The target is the glycerol-3-phosphate responsive antiterminator from Actinomycetaceae.

Target sequence: MIRIPENSVIPSIRRLQDVEAAIASPCPLVLLSNVHIGNLEALACRLREADKRVVVHADLLGGFRPDREGIKLLKNMYRLDGVFSQSSQVVSAAQKCGLWAVQRVFLMDSRSLERSLEILAESHPDGIEVLPGVLASRFSTLFARWHSAATLMAGGMIASADDADTLFARGYRAITASSTALWK

Starting minibinder: MNELRELFQEFIELLDEASGSSSLLRRALRRLERAYKRAVDGGDIPEEEFREVMRLYYKEIQKRLRQ

Predicted starting complex, target first:
């Protein structure tokens, strides 16, 4: 079980040049975004040596198929701590492998949102990431029932510390952000 | 709807990555807008929701470009 301090900003690393800034952040967790399977081992090793828990966007990992066998490799070979995915099947498979698993929920329209809430009611992910941040703040009450059952997070389109503070005030425990300025 | 979801994810990732490139952001938003319009025309999404989402994203892009 990964525990994230309240009001945390999780570095979402999109470029190799930002790895050291993520290591310097106060957040004990880093999220690998837009990386390729070919450099995953070295990145995970560097971050683990710096005492960070390492999670990855499983849907965005280049050269990788997030099926049952692929997810086992993330746990056993790459020794990752968890995954983020928009697929409830990936989230479920990751949990079965002992990975911390975050369900991504995109706020696209009312019908798809109702479907996502039904999935969350049946699945029990370790975390929930609501995207984009500007809509997540407006719809926060819809996710309140999961506040004690999962790590509730928001991400996407978070541009400022004020945006982050608004989300924290709305009950999100953490945010994910790719801007190094927010990694404090 | 699966196509829209994938374009939506790509747009969010691009917006987080390319905050300084106005042409890339506008192009990505237009692709997303066209996908939403197809969903509206097909009866999958109400017109009102499409308009609200587009207004929000155009506003957010303008905000990012001022910085």
């Amino acid at each position: 079980m990964i525990r994230i301090p309240e009001n945390s900003v999780i570095p979402s690393i999109r470029r190799l040049q930002d790895v050291e800034a993520a290591i310097a952040s106060p957040c004990p967790l880093v999220l690998l975004s837009n990386v390729h399977i070919g450099n995953l081992e070295a990145l995970a090793c560097r971050l683990r040596e710096a005492d960070k828990r390492v999670v990855v966007h499983a849907d965005l990992l280049g050269g990788f198929r997030p099926d049952r066998e692929g997810i086992k490799l993330l746990k056993n070979m790459y020794r990752l701590d968890g995954v983020f995915s928009q697929s409830s099947q990936v989230v479920s498979a990751a949990q079965k492998c002992g990975l911390w698993a975050v369900q991504r929920v995109f706020l696209m329209d009312s019908r798809s949102l109702e479907r996502s809430l039904e999935i969350l009611a049946e699945s029990h992910p370790d975390g929930i990431e609501v995207l984009p941040g500007v809509l997540a703040s407006r719809f926060s009450t819809l996710f309140a029932r999961w506040h004690s059952a999962a790590t509730l997070m928001a991400g996407g389109m978070i541009a400022s510390a004020d945006d982050a503070d608004t989300l924290f005030a709305r009950g999100y425990r953490a945010i994910t952000a790719s801007s190094t300025a927010l990694w404090k | 709807m699966n196509e829209l979801r994938e374009l939506f994810q790509e747009f969010i990732e691009l917006l987080d990555e390319a905050s300084g490139s106005s042409s890339l952001l506008r192009r990505a938003l237009r692709r997303l807008e066209r996908a939403y319009k197809r969903a509206v025309d097909g009866g999958d999404i109400p017109e009102e929701e499409f308009r609200e989402v587009m207004r929000l994203y155009y506003k957010e892009i303008q905000k990012r470009l001022r910085q």

All structures and binding outcomes here are computed predictions, and none comes from an experiment.

Following replacement of binder Asp16 to Glu, Tyr57 to Arg and Arg64 to Gln, predicted binding is far weaker. Originally, Asp16 hydrogen-bonds to target Ser178 and the Met157 backbone, Tyr57 rests on target Pro132 and Met157, and Arg64 has no steady partner. The variant cannot be placed reliably, but a charged arginine may suit that nonpolar patch poorly. The starting design remains the current lead.

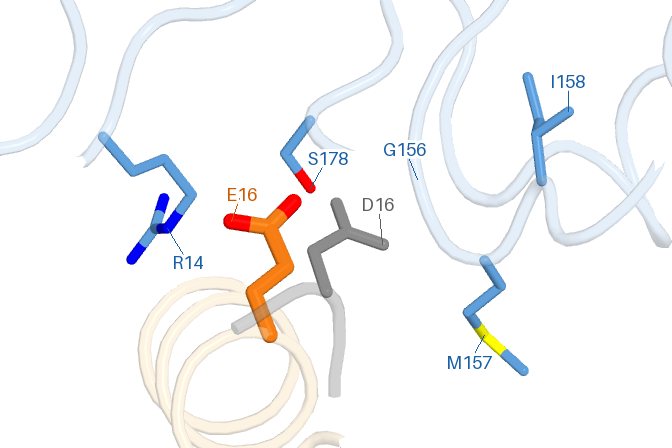
Binder Asp16 to Glu, overlaid on the earlier pose, with the old side chain gray, the new one orange, and target residues including Met157 and Ser178 blue. In every panel, a dashed line is a polar contact in that particular model; the discussion ignores those that don't recur across predictions.

With Arg5 to Gly and Gln9 to Arg, the modelled binder appears to bind less tightly. Arg5 lies against target Gln86, Phe106 and Met108, whereas glycine only grazes Gln86 and Met108. Binder Arg9 keeps target Phe106 and gains a hydrogen bond to Gln86, but loses Leu60 and the bond to Arg104. The losses seem to outweigh the gains, which include binder Phe8 reaching target Leu107.

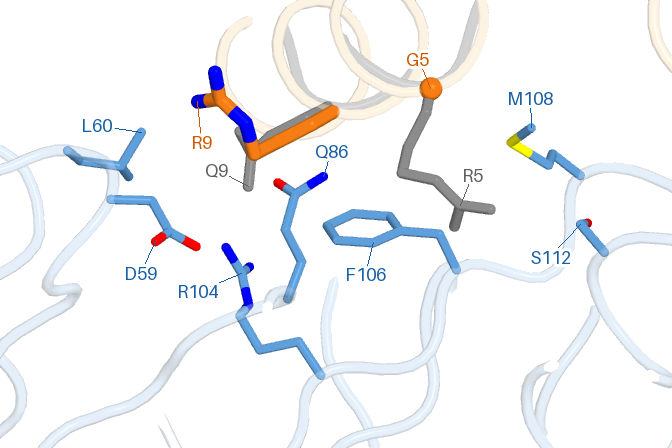
Binder Gln9 to Arg and Arg5 to Gly, near target Gln86, Arg104, Phe106 and Met108.

If binder Phe8 to Leu, Ile45 to Asp and Arg64 to Phe are made, binding is expected to be severely compromised. Phe8 sits among target Phe106, Met108 and Pro132, and Ile45 touches target Asp109. No dependable complex emerges. Leucine may underfill the ring's space, while aspartate would bring two negative charges together.

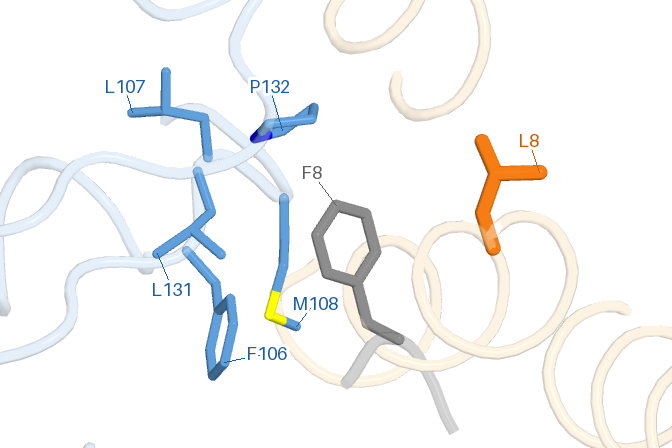
Binder Phe8 to Leu, overlaid on the earlier pose, near target Phe106, Met108 and Pro132.

Following Leu15 to Met, Glu17 to Gln and Glu49 to Ala, the binder is predicted to bind more weakly. Met15 preserves the contact with target Met157, and Gln17 still touches target Arg14, though without the salt bridge. Ala49 gives up the hydrogen bonds to target Ser110, and binder Ile12 shifts from target Pro132 and Met157 to Phe106 and Leu131. Removing the like charge beside target Asp109 apparently fails to compensate.

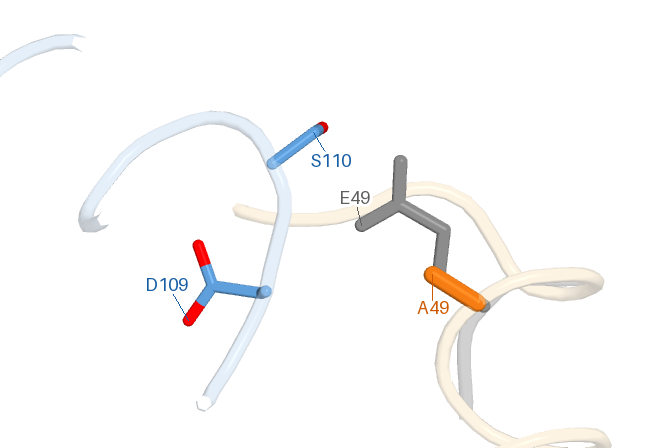
Binder Glu49 to Ala, beside target Asp109 and Ser110.

With Leu4 to Ser, Gln9 to Arg and Tyr36 to Val, the binder appears far less tightly bound in the prediction. In the current lead, Leu4 covers target Met108, Tyr36 hydrogen-bonds to that residue's backbone, and Gln9 bonds to target Arg104. The new contacts are uncertain, but serine offers little nonpolar surface and valine has no hydroxyl, so both holds on Met108 may suffer.

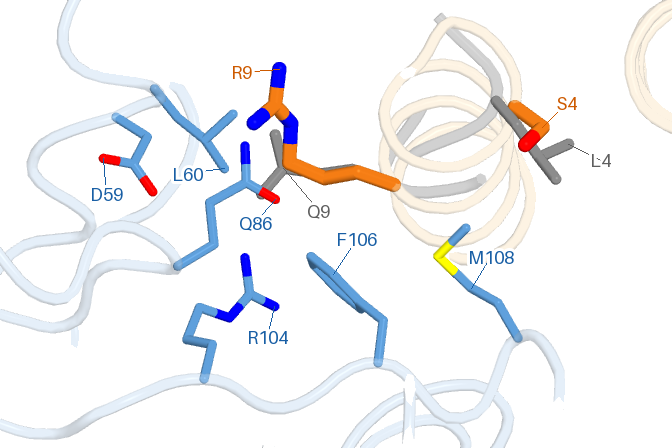
Binder Gln9 to Arg and Leu4 to Ser, overlaid on the earlier pose, near target Arg104, Phe106 and Met108.

If binder Tyr36 to Leu and Glu49 to Asp are made, computed binding is badly compromised. The variant has no trustworthy placement. Aspartate retains the carboxylate that Glu49 presents to target Ser110, whereas leucine cannot reproduce tyrosine's hydrogen bond to the target Met108 backbone. That makes Leu36 the likelier culprit, although this step does not separate them.

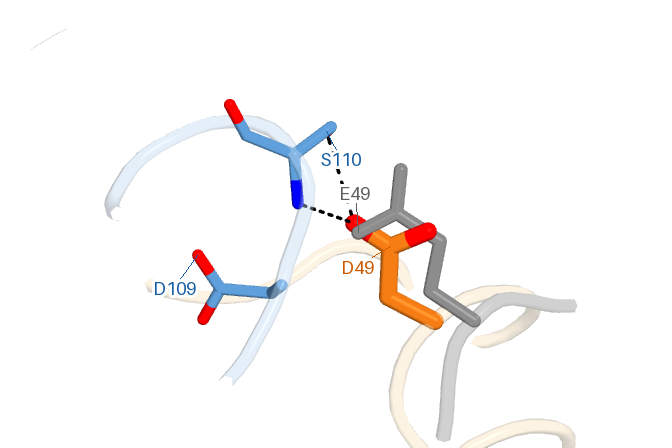
Binder Glu49 to Asp, beside target Asp109 and Ser110.

Following Glu49 to Leu, Leu56 to Ser and Tyr57 to Ser, the binder is expected to bind much more weakly. On its third helix, Glu49 bonds to target Ser110, Leu56 meets target Val134 and Leu135, and Tyr57 covers target Pro132 and Met157. Where the variant sits is unclear, but the chemistry looks mismatched, with leucine facing a polar site and small polar serines facing nonpolar ones.

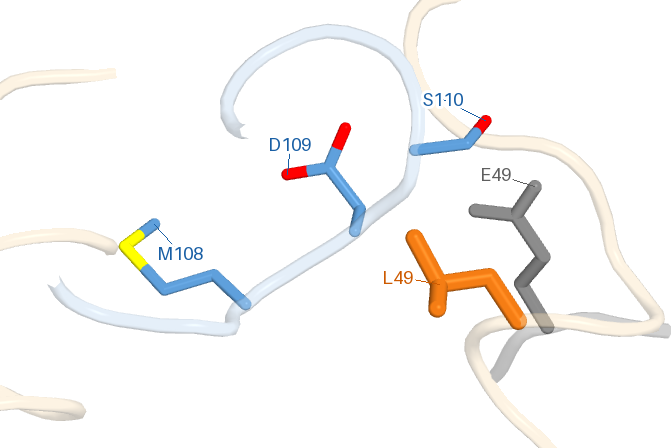
Binder Glu49 to Leu, overlaid on the earlier pose, near target Met108, Asp109 and Ser110.

With Met1 to Phe, Glu13 to Trp and Tyr36 to Arg, the modelled binder appears to bind much less tightly. Beforehand, Met1 only skims the target, Glu13 forms salt bridges with target Arg14 and Arg104, and Tyr36 bonds to target Met108. Without a reliable structure the cause stays open, though tryptophan's bulk and the loss of tyrosine are both candidates. The starting design is still the current lead.

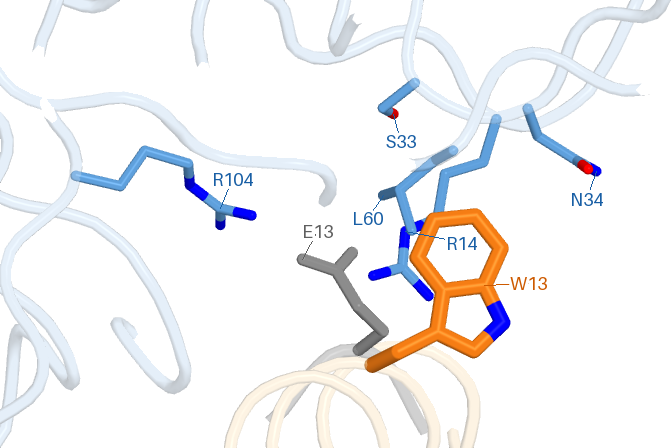
Binder Glu13 to Trp, near target Arg14, Leu60 and Arg104.

If binder Leu15 to Phe, Asp44 to Leu and Pro46 to Leu are made, predicted binding is improved. Phe15 stays on target Met157. Leu44 loses aspartate's salt bridge and backbone hydrogen bond to target Arg111 and merely brushes the surface, while position 46 has no steady contact before or after.

Elsewhere, binder Phe8 gains target Leu107, binder Phe11 gains target Met157, and binder Ile12 trades target Met157 for Leu131. Better nonpolar packing along the first helix may explain the gain, but no single replacement can be credited. All three carry forward into the current lead.

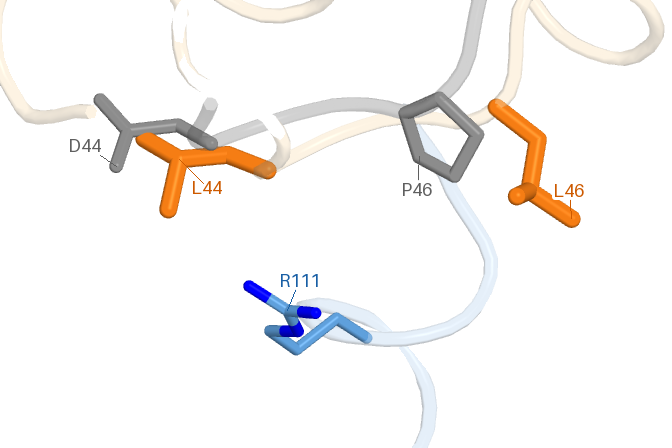
Binder Asp44 to Leu and Pro46 to Leu, with target Arg111.

Following Asp16 to Glu and Tyr57 to Gln, the binder is computed to bind far more weakly than the current lead. Asp16 fits against target Gly156 while bonding to Met157 and Ser178. The variant's arrangement is unresolved, but an extra methylene could misalign those bonds, and glutamine lacks the ring that covers target Pro132 and Met157.

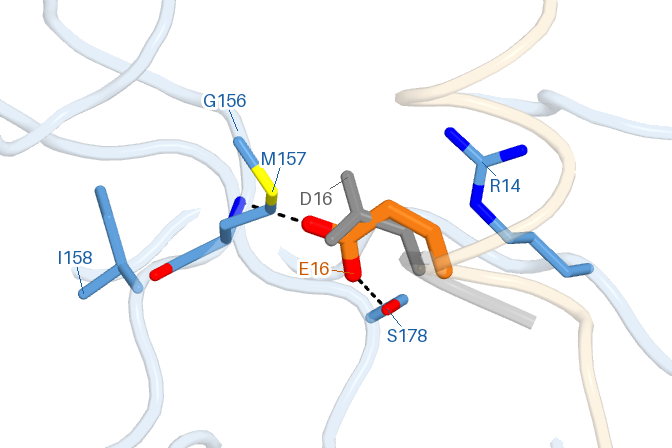
Binder Asp16 to Glu, near target Gly156, Met157 and Ser178.

With Ala18 to Asn, Glu49 to Val and Leu56 to Tyr, the binder's predicted hold is far looser. Ala18 touches target Arg15 in the current lead, and the variant yields no credible contacts for comparison. Valine cannot make glutamate's side-chain hydrogen bonds to target Ser110, and tyrosine may be too large for leucine's place against target Val134 and Leu135.

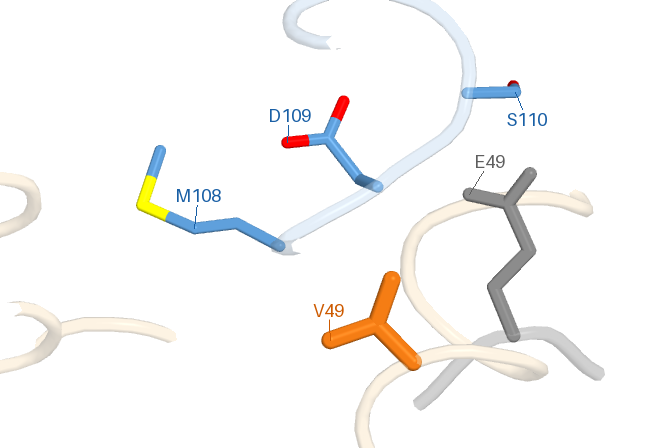
Binder Glu49 to Val, overlaid on the earlier pose, near target Met108, Asp109 and Ser110.

If binder Leu4 to Glu, Glu17 to Val and Ala18 to Thr are made, binding is expected to suffer greatly. Leu4 and Glu17 now make only glancing contact with target Met108 and Arg14, respectively, and Ala18 lies against target Arg15. These modest contacts do not explain so large a loss, and the variant's position is uncertain.

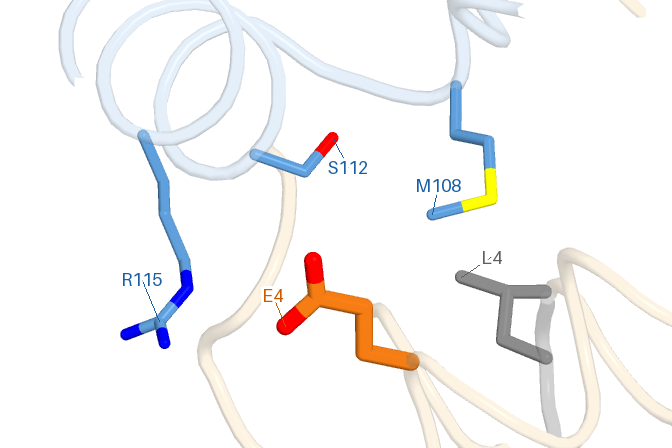
Binder Leu4 to Glu, overlaid on the earlier pose, near target Met108, Ser112 and Arg115.

Following Leu4 to Lys and Asp16 to Glu, the binder is predicted to bind much more weakly. Lysine would put a charge by target Met108, and glutamate lengthens a side chain that already reaches the target Met157 backbone. No convincing complex results. Every variant with Glu16 fares poorly, suggesting that length matters here, though this replacement is never tested alone.

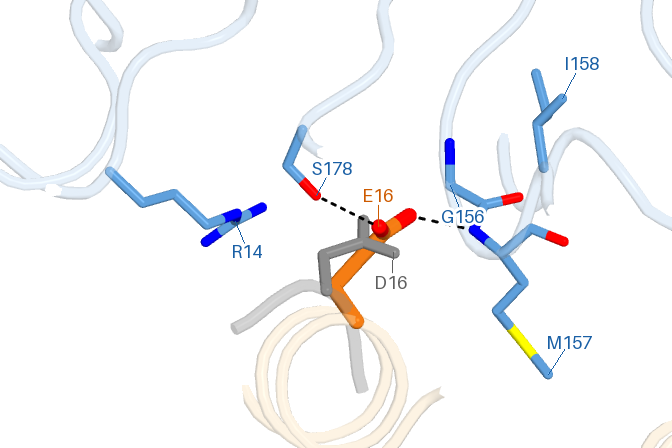
Binder Asp16 to Glu, with target Gly156, Met157, Ile158 and Ser178.

With Glu52 to Phe and Leu56 to Val, the modelled binder appears to bind more tightly. Glu52's salt bridge to target Arg138 gives way to a ring lying against target Leu135, Arg138 and Phe139. The smaller Val56 keeps leucine's contacts with target Val134 and Leu135. Burying this largely nonpolar patch is plausibly worth more than the charge pair. Both replacements join the current lead.

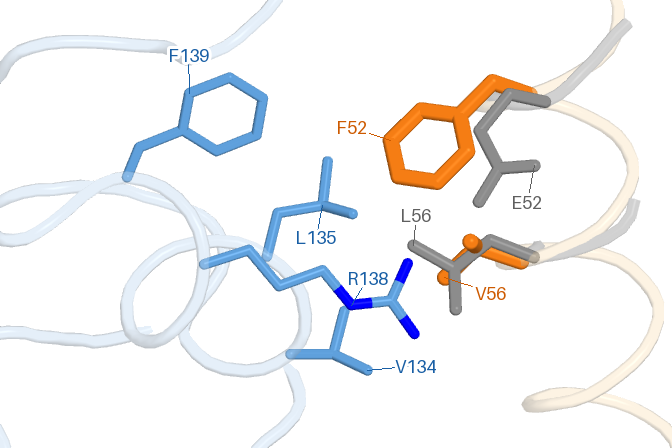
Binder Leu56 to Val and Glu52 to Phe, near target Val134, Leu135, Arg138 and Phe139.

If binder Glu13 to Met, Ser19 to Asp and Glu49 to Asp are made, computed binding is improved. Met13 loses the salt bridges to target Arg14 and Arg104 and the contact with Leu60, bonding to Arg14 through its own backbone instead. Position 19 still has no steady partner. Asp49 keeps the hydrogen bonds to target Ser110 and remains near the like charge of target Asp109.

Binder Gly43 gains a backbone hydrogen bond to target Arg111, while losses elsewhere include binder Gln9's bond to target Arg104. These exchanges do not clearly explain the improvement. All three replacements are kept.

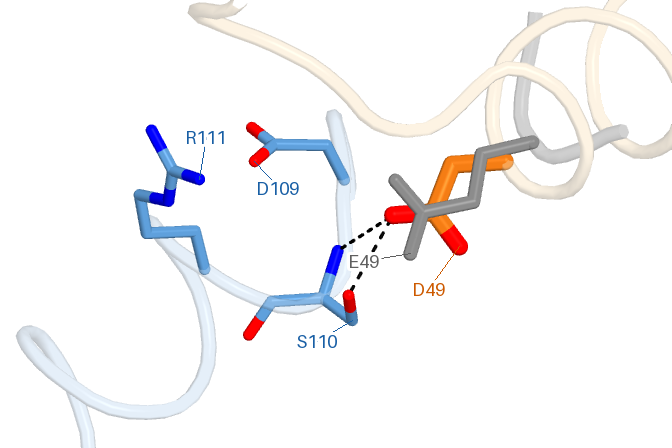
Binder Glu49 to Asp, near target Asp109, Ser110 and Arg111.

The best design, predicted to bind far better than the start, combines Glu13 to Met, Leu15 to Phe, Ser19 to Asp, Asp44 to Leu, Pro46 to Leu, Glu49 to Asp, Glu52 to Phe and Leu56 to Val.

Final minibinder: MNELRELFQEFIMLFDEADGSSSLLRRALRRLERAYKRAVDGGLILEEDFRFVMRVYYKEIQKRLRQ

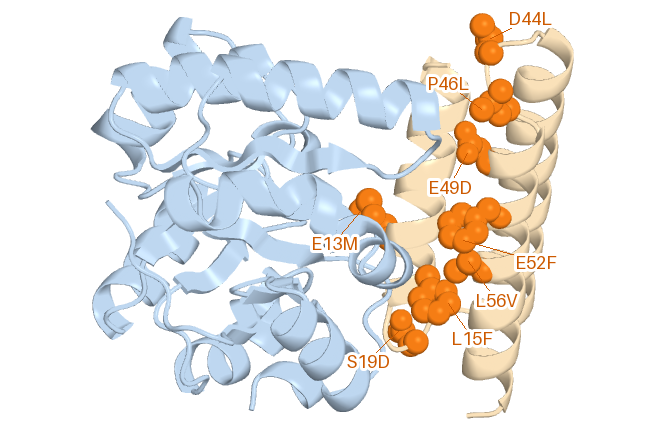
The whole final complex, with the target pale blue, the binder pale orange, and side chains that differ from the start as orange spheres.

Against this target, the predictions favor broad nonpolar coverage. Binder Phe8 and Ile12 cover the patch around target Phe106 and Pro132, and binder Leu4 and Arg5 lie against target Met108. Aromatic rings at binder positions 11, 15 and 57 gather around target Met157. A ring at binder 52 and a compact aliphatic side chain at 56 suit the surface around target Leu135.

They also favor particular hydrogen-bonding groups on the binder: Asp16 for the target Met157 backbone, Tyr36 for the target Met108 backbone, and Asp or Glu at 49 for target Ser110. The salt bridges from binder positions 13, 44 and 52 appear dispensable. Although replacements always come in groups, the predictions argue against lengthening binder Asp16, removing the rings at 8, 36 or 57, making 49 nonpolar, putting polar residues at 4, or placing serine or tyrosine at 56.